User: The site on septicolysin from Negativicoccus succinicivorans mixes charged and greasy side chains along its helices. How does a 66-residue minibinder meet both kinds of chemistry?

Target sequence: MKLAEALITRKEMYRKLSQLAERIQKNIIVQDGDEPVEDPNALMPELETLSQAITELVQRINATNASTRLENGMTIAQALAKRDELIRLAGFFRSFADMGREGQVERYSKSEIKRVCTIDVAATEHKADALAKDARELDMAIQALNWQVEL

Starting binder: NALERLKQAHKDYIDFWIDGVSRLNKAAASGDPNLAELEAQFYVQLEQYEDQLDDAQIEFIRAESQ

Predicted structure:
């Protein structure tokens, strides 16, 4: 199994777990004299078994992410954290640029105190774009490796 | 072709993620009372973009095997 296939399988297993939990929840309380559509007591062991299978898969994924390296020398675990940093910074700088741009339209208050933008909006936008490019390139490298690596 | 669809799906995923983080940062800065709901909706939508990327990757691999 490729690492990427394991990641997709993990996501599908979590969805199945949520669906199974919902089936149990719908049948906990019924009108006196009725039977549940599905027996929660039969489904709860299935929920436990699926949860254990998810945990085993997560443990194998984490071990593989910690031991597999990109060409830049980072492990997949390290590269994922770096990608998240790049996305976080890109989001912040884009929001700062937006706020600076909006403030330039509303330059005066009713109190006669002039309001001004204190940042270079264009430079901040360009920085956000550079971070976005770096995030995309790093994620592409991670995704390519996920399809090559065996779990 | 399948490669171009994959590249676009990947770009769409990362761009949506960054734009979402930016919108949540603006909502937090303005004290938006619905911030928790906006964040929950964002993560639901982000997962849909990830699924589309996964589908595009599977399609690309299938096309390469022909």
């Amino acid at each position: 199994m490729k690492l990427a296939e394991a990641l997709i399988t993990r996501k599908e297993m979590y969805r199945k777990l949520s669906q199974l939990a919902e089936r149990i929840q719908k049948n906990i309380i019924v009108q006196d004299g009725d039977e549940p559509v599905e027996d929660p007591n039969a489904l709860m062991p299935e929920l436990e078994t699926l949860s254990q299978a998810i945990t085993e898969l997560v443990q194998r994924i984490n071990a593989t992410n910690a031991s597999t390296r990109l060409e830049n020398g980072m492990t997949i675990a390290q590269a994922l954290a770096k990608r998240d940093e790049l996305i976080r910074l890109a989001g912040f700088f884009r929001s700062f640029a937006d706020m600076g741009r909006e403030g330039q339209v509303e330059r005066y208050s009713k109190s006669e105190i002039k309001r001004v933008c204190t940042i270079d909006v264009a430079a901040t936008e360009h920085k956000a774009d550079a971070l976005a490019k770096d995030a995309r390139e790093l994620d592409m490298a991670i995704q390519a490796l996920n399809w090559q690596v065996e779990l | 072709n399948a490669l171009e669809r994959l590249k676009q799906a990947h770009k769409d995923y990362i761009d949506f993620w960054i734009d979402g983080v930016s919108r949540l940062n603006k909502a937090a800065a303005s004290g938006d009372p619905n911030l928790a709901e906006l964040e929950a909706q964002f993560y639901v939508q982000l997962e849909q973009y990830e699924d589309q990327l996964d589908d595009a990757q599977i399609e690309f691999i299938r096309a390469e095997s022909q």

Model: Burying nonpolar surface generally pays, while a charge taken out of water needs a partner. Which matters more depends on the position. All structures and effects on binding here are a model's informed guesses, not measurements. Each candidate is compared with the parent sequence, the best binder so far.

User: Binder Tyr13 grazes target Asp139, and Ser22 rests on target Gly91 and Arg94, hydrogen-bonding to the Ser95 backbone. Does changing tyrosine 13 to phenylalanine and serine 22 to glutamate improve or spoil binding?

Model: It tends to spoil predicted binding. Phe13 remains marginal, while Glu22 loses the hydrogen bond and approaches target Asp98. Repulsion is plausible, though the changes are not separated.

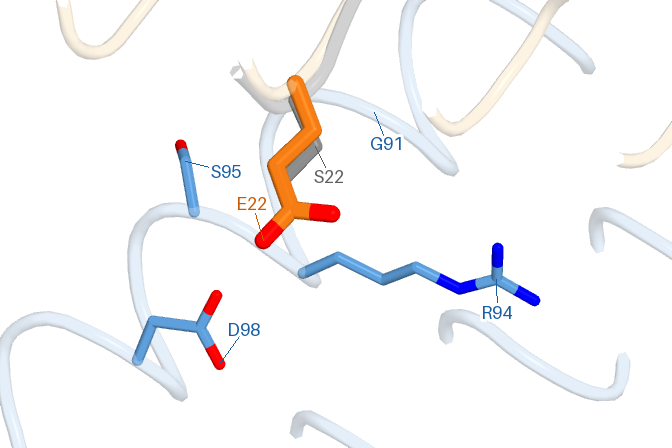
Serine 22 to glutamate near Gly91, Arg94, Ser95 and Asp98, with the old side chain gray, the new orange and the target blue. Throughout, dashed lines are the polar contacts of just the one model drawn; only those that persist from model to model count as bonds in the text.

User: Binder His10 hydrogen-bonds to target Asp139 and the Met140 backbone, Ile18 lies against target Ile87, Ala90 and Ala132, and Lys26 pairs with target Asp98 and Glu102. What is expected from histidine 10 to threonine, isoleucine 18 to leucine and lysine 26 to serine?

Model: Binding is likely much impaired. The model cannot place this candidate reliably, so no new contacts can be read. Losing the lysine's salt bridges may contribute.

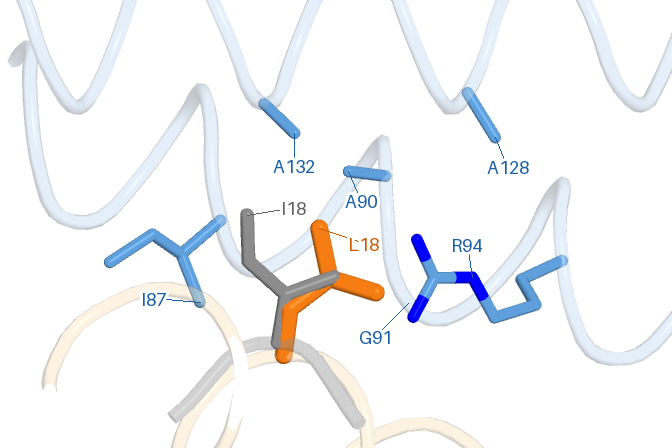
Isoleucine 18 to leucine near target Ile87, Ala90 and Ala132.

User: Binder Asn25 touches target Phe92, and Glu50 pairs with target Lys11. Which way do asparagine 25 to leucine and glutamate 50 to tryptophan move binding?

Model: Sharply downward, by prediction. Leu25 still meets Phe92, but Trp50 only brushes Lys11, so a salt bridge may be surrendered for little packing.

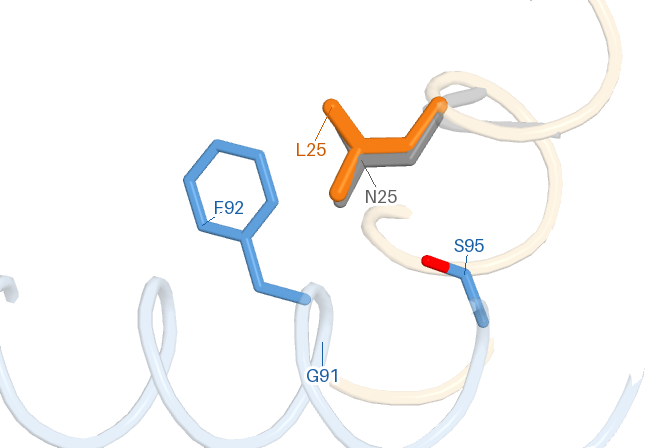
Asparagine 25 to leucine near target Gly91, Phe92 and Ser95.

User: Besides His10's hydrogen bonds, binder Val21 sits on target Gly91, and Gln57 hydrogen-bonds to target Gln143 and Trp147. Would histidine 10 to tyrosine, valine 21 to glutamine and glutamine 57 to leucine help engagement?

Model: No, they should hinder it greatly. Tyr10 lies against target Met140 and Gln143, Gln21 scarcely reaches Gly91, and Leu57 stays on Trp147. The hydrogen bonds at 10 and 57 vanish, which may share the blame.

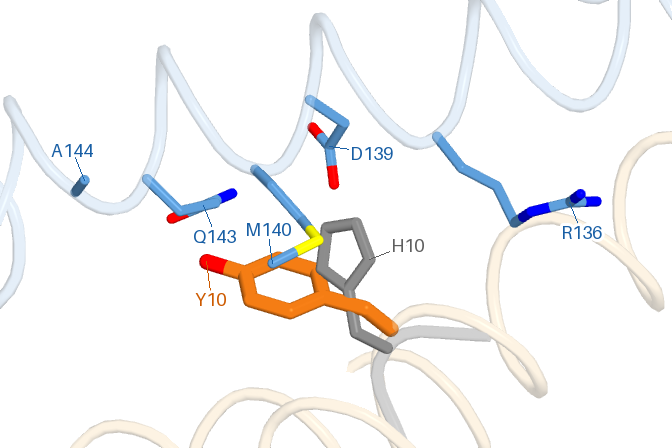
Histidine 10 to tyrosine near target Asp139, Met140 and Gln143.

User: Binder Asp51 forms salt bridges with target Lys11 and Arg15. Does aspartate 51 to serine make a stronger partner?

Model: No, a weaker one is predicted. Ser51 holds no lasting contact, and binder Glu47 also loses its bridge to Arg15. This basic patch apparently wants a carboxylate here.

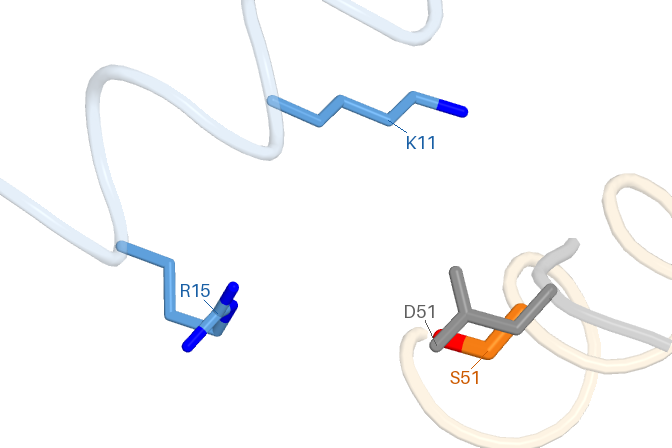
Aspartate 51 to serine near target Lys11 and Arg15.

User: Binder Val21 touches target Gly91, Glu47 meets target Lys11 and Arg15, and Leu53 grazes target Gln143. Do valine 21 to leucine, glutamate 47 to aspartate and leucine 53 to tyrosine improve or spoil binding?

Model: They tend to improve predicted binding, and this becomes the parent sequence. Leu21 reaches target Ile87, Asp47 keeps the Arg15 bridge, and Tyr53 leans on Gln143 while hydrogen-bonding to target Asp139. Added reach may explain it, but no single change can be credited.

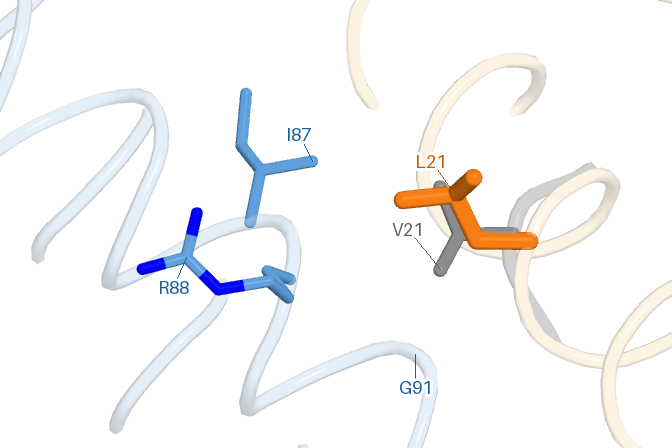
Valine 21 to leucine near target Ile87, Arg88 and Gly91.

User: Binder Asn25 rests on target Phe92, and Ala29 skims target Met99. What is expected from asparagine 25 to serine and alanine 29 to arginine?

Model: Binding is likely far poorer. Ser25 keeps Phe92 and Arg29 packs against Met99, but binder Lys26 loses target Ser95 and its Asp98 salt bridge. The arginine may displace that lysine.

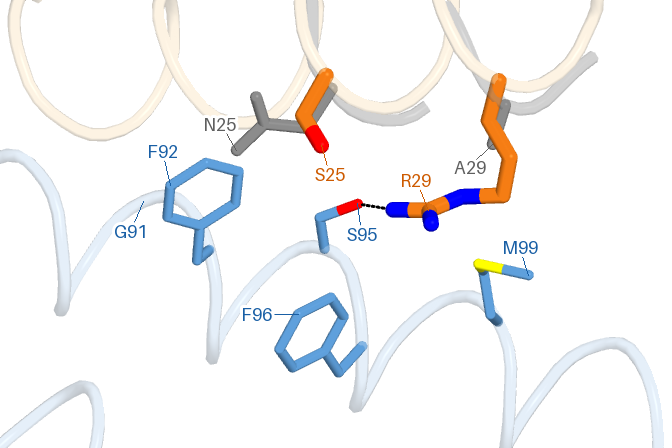
Asparagine 25 to serine and alanine 29 to arginine near target Phe92, Ser95 and Met99.

User: From those same contacts, which way do asparagine 25 to threonine and alanine 29 to tryptophan move binding?

Model: Steeply downward in the prediction. Thr25 touches target Phe92 and Ser95, and Trp29 lies on target Met99. These contacts do not explain the drop.

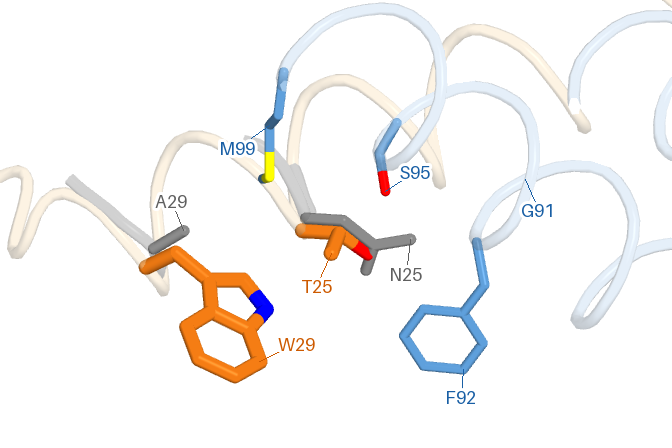
Asparagine 25 to threonine and alanine 29 to tryptophan near target Phe92, Ser95 and Met99.

User: Binder Trp17 lies against target Arg83 and Ile87. Would tryptophan 17 to arginine help?

Model: No, it should hinder engagement severely. Arg17 keeps Ile87 and pairs with target Asp84, but sits near the like-charged Arg83, and binder Ile58 loses target Trp147. A salt bridge seemingly cannot replace the broad aromatic face.

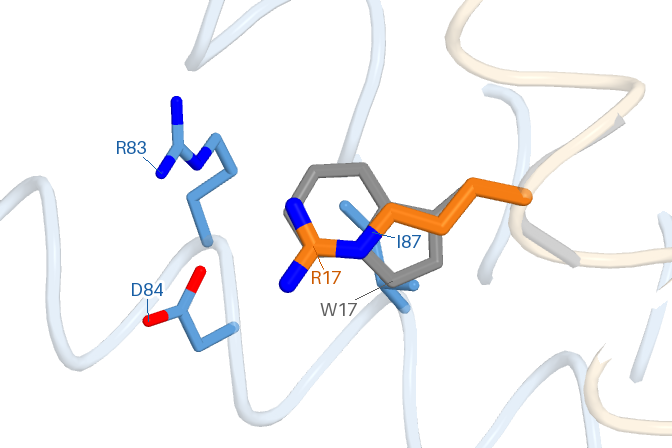
Tryptophan 17 to arginine near target Arg83, Asp84 and Ile87.

User: Binder His10 hydrogen-bonds to target Asp139, and Asp51 bridges target Lys11 and Arg15. Do histidine 10 to aspartate and aspartate 51 to glutamine make a stronger partner?

Model: No, a weaker one is expected. Asp10 puts negative charge beside Asp139, Gln51 finds no stable contact, and binder Asp47 loses Arg15. Either change could be responsible.

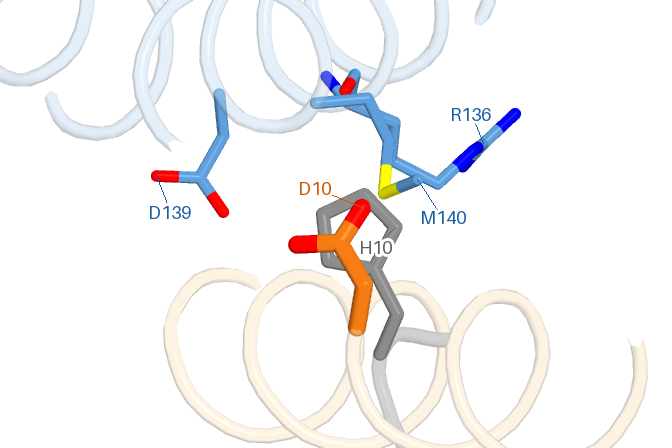
Histidine 10 to aspartate near target Arg136, Asp139 and Met140.

User: Binder Asn25 meets target Phe92, Asp51 the basic patch, and Ile58 target Ile8 and Trp147. Do asparagine 25 to arginine, aspartate 51 to serine and isoleucine 58 to valine improve or spoil binding?

Model: They tend to spoil predicted binding badly. Arg25 stays on Phe92, Ser51 loses its salt bridges, and Val58 misses Ile8. Ser51 alone is already unfavorable, and the others may deepen the loss.

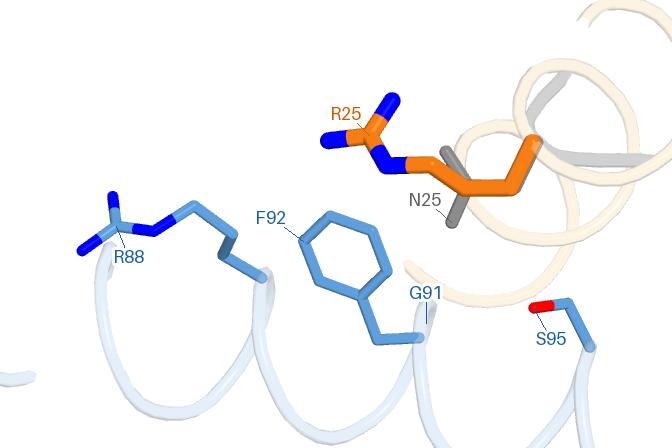
Asparagine 25 to arginine near target Arg88, Phe92 and Ser95.

User: Binder Pro33 sits in a loop without steady target contact. What is expected from proline 33 to glycine?

Model: Binding is likely comparable, and the parent sequence stays. Gly33 is also clear of the target, which probably explains the indifference.

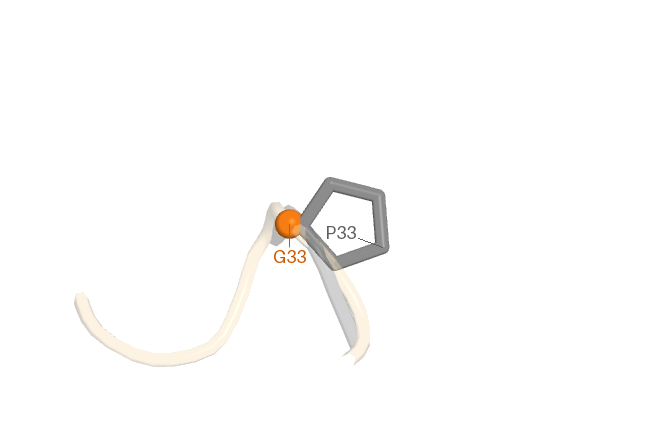
Proline 33 to glycine, with no target residue close enough to draw.

User: Binder Gln57 packs against target Trp147 and hydrogen-bonds to it. Which way does glutamine 57 to threonine move binding?

Model: Downward, the model predicts. Thr57 keeps the packing without the hydrogen bond, presumably because it is too short.

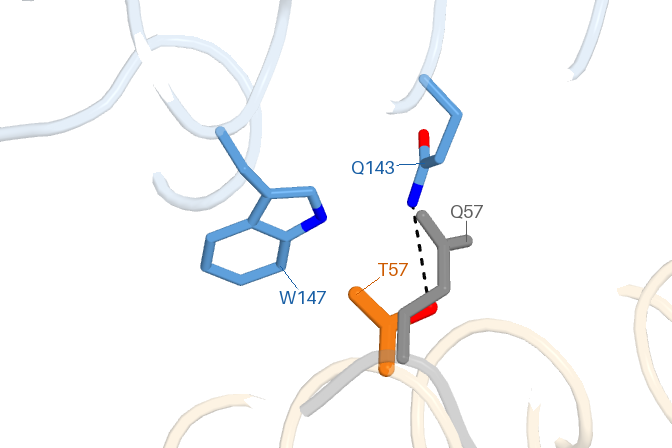
Glutamine 57 to threonine near target Gln143 and Trp147.

User: Binder Trp17 covers target Arg83 and Ile87, and Glu50 pairs with target Lys11. Would tryptophan 17 to glutamine and glutamate 50 to glutamine help?

Model: No, they should hinder engagement greatly. Gln17 retains only Ile87, and Gln50 reduces the salt bridge to a hydrogen bond. This fits a need for the aromatic ring, though both changes may matter.

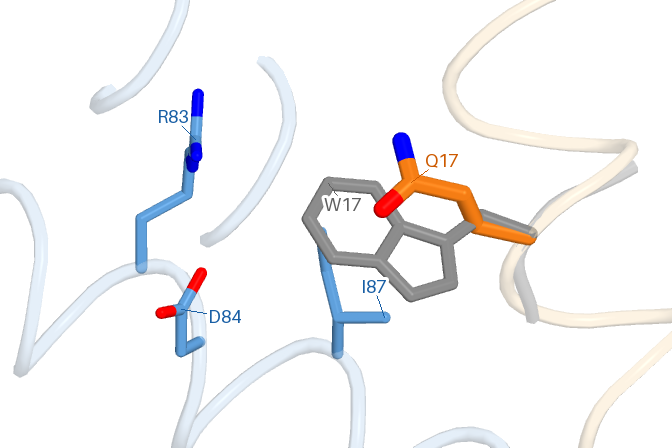
Tryptophan 17 to glutamine near target Arg83, Asp84 and Ile87.

User: Binder Ile14 lies against target Arg136 and Asp139, and Asn25 against target Phe92. Do isoleucine 14 to leucine and asparagine 25 to glutamine make a stronger partner?

Model: No, a weaker one is predicted. Leu14 loses Asp139, while Gln25 adds target Ser95. Isoleucine's shape may fit better, but the effects are entangled.

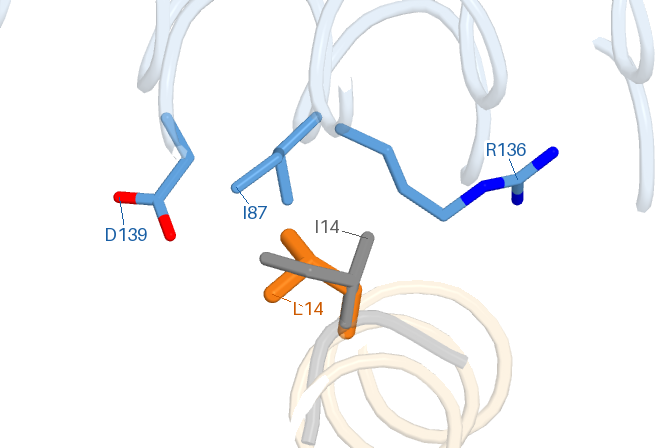
Isoleucine 14 to leucine near target Ile87, Arg136 and Asp139.

User: Binder Asp54 touches target Ile8 and forms a salt bridge with target Lys11. Does aspartate 54 to isoleucine improve or spoil binding?

Model: It tends to improve predicted binding, giving a new parent sequence. Ile54 gives up the bridge and stays against Ile8. That greasy neighbor probably suits a hydrocarbon better, while other binder acids remain near Lys11.

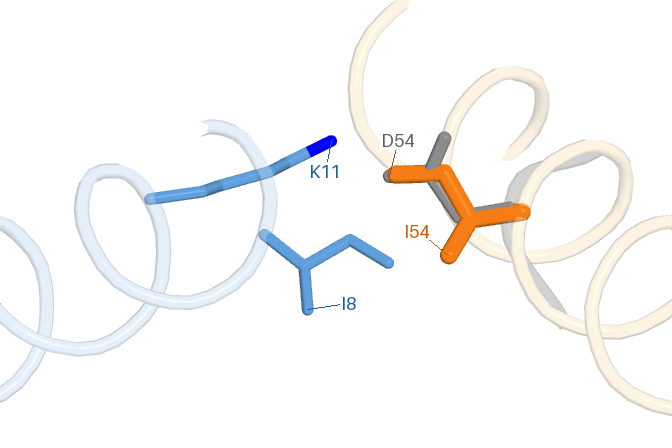
Aspartate 54 to isoleucine near target Ile8 and Lys11.

User: Binder His10 touches target Arg136 and Met140 and hydrogen-bonds to target Asp139, while Ile61 rests on target Trp147. What is expected from histidine 10 to serine and isoleucine 61 to valine?

Model: Binding is likely improved, and both changes are kept. Ser10 touches only Met140, and Val61 stays on Trp147. Binder Lys11 now meets target Arg136, and binder Gln57 packs against target Gln143. Smaller side chains may let the helices settle, though neither change is isolated.

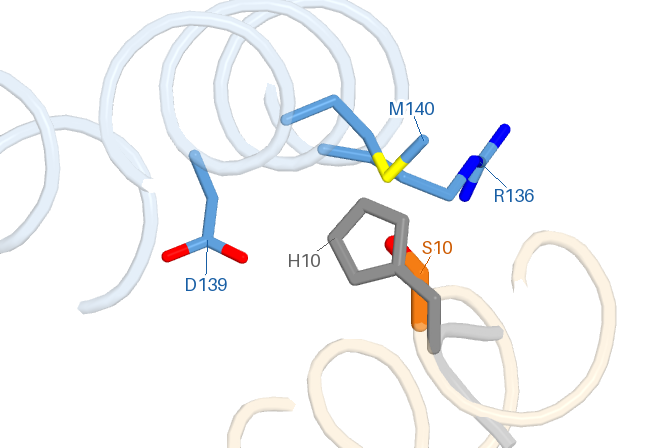
Histidine 10 to serine near target Arg136, Asp139 and Met140.

User: Which candidate is best overall, and what does this target want?

Model: The latest one, predicted to bind far better than the start, with a confidently modelled interface. It carries Ser10, Leu21, Asp47, Tyr53, Ile54 and Val61.

Final binder: NALERLKQASKDYIDFWIDGLSRLNKAAASGDPNLAELEAQFYVQLDQYEDQYIDAQIEFVRAESQ

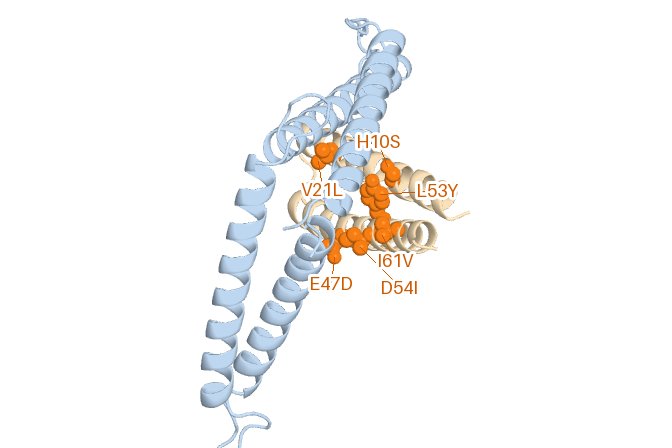
The final complex, with the target pale blue, the binder pale orange and side chains that differ from the start as orange spheres.

On the binder's first helix, the predictions favor aromatic Trp17, with aliphatic Ile18 and Leu21, around target Ile87, and Ile14 against target Arg136. Small Ser22 hydrogen-bonds to the target backbone, and Lys26 answers target Asp98 and Glu102. Binder Asp15 and Asp19 pair with target Arg136 and Arg94, though neither is tested.

On the second helix, they favor acids at 47, 50 and 51 facing target Lys11 and Arg15, but a hydrophobic residue at 54 against target Ile8. Tyr53 and Gln57 supply long hydrogen-bonding side chains, while Ile58 and Val61 rest on target Trp147.

The clearest things to avoid are replacing binder Trp17 with a polar residue, neutralizing Asp51 and shortening Gln57. Acids at binder positions 10 or 22, bulk at 29 and replacements for Asn25 also fare poorly in the predictions, but only alongside other changes, so those warnings are less certain.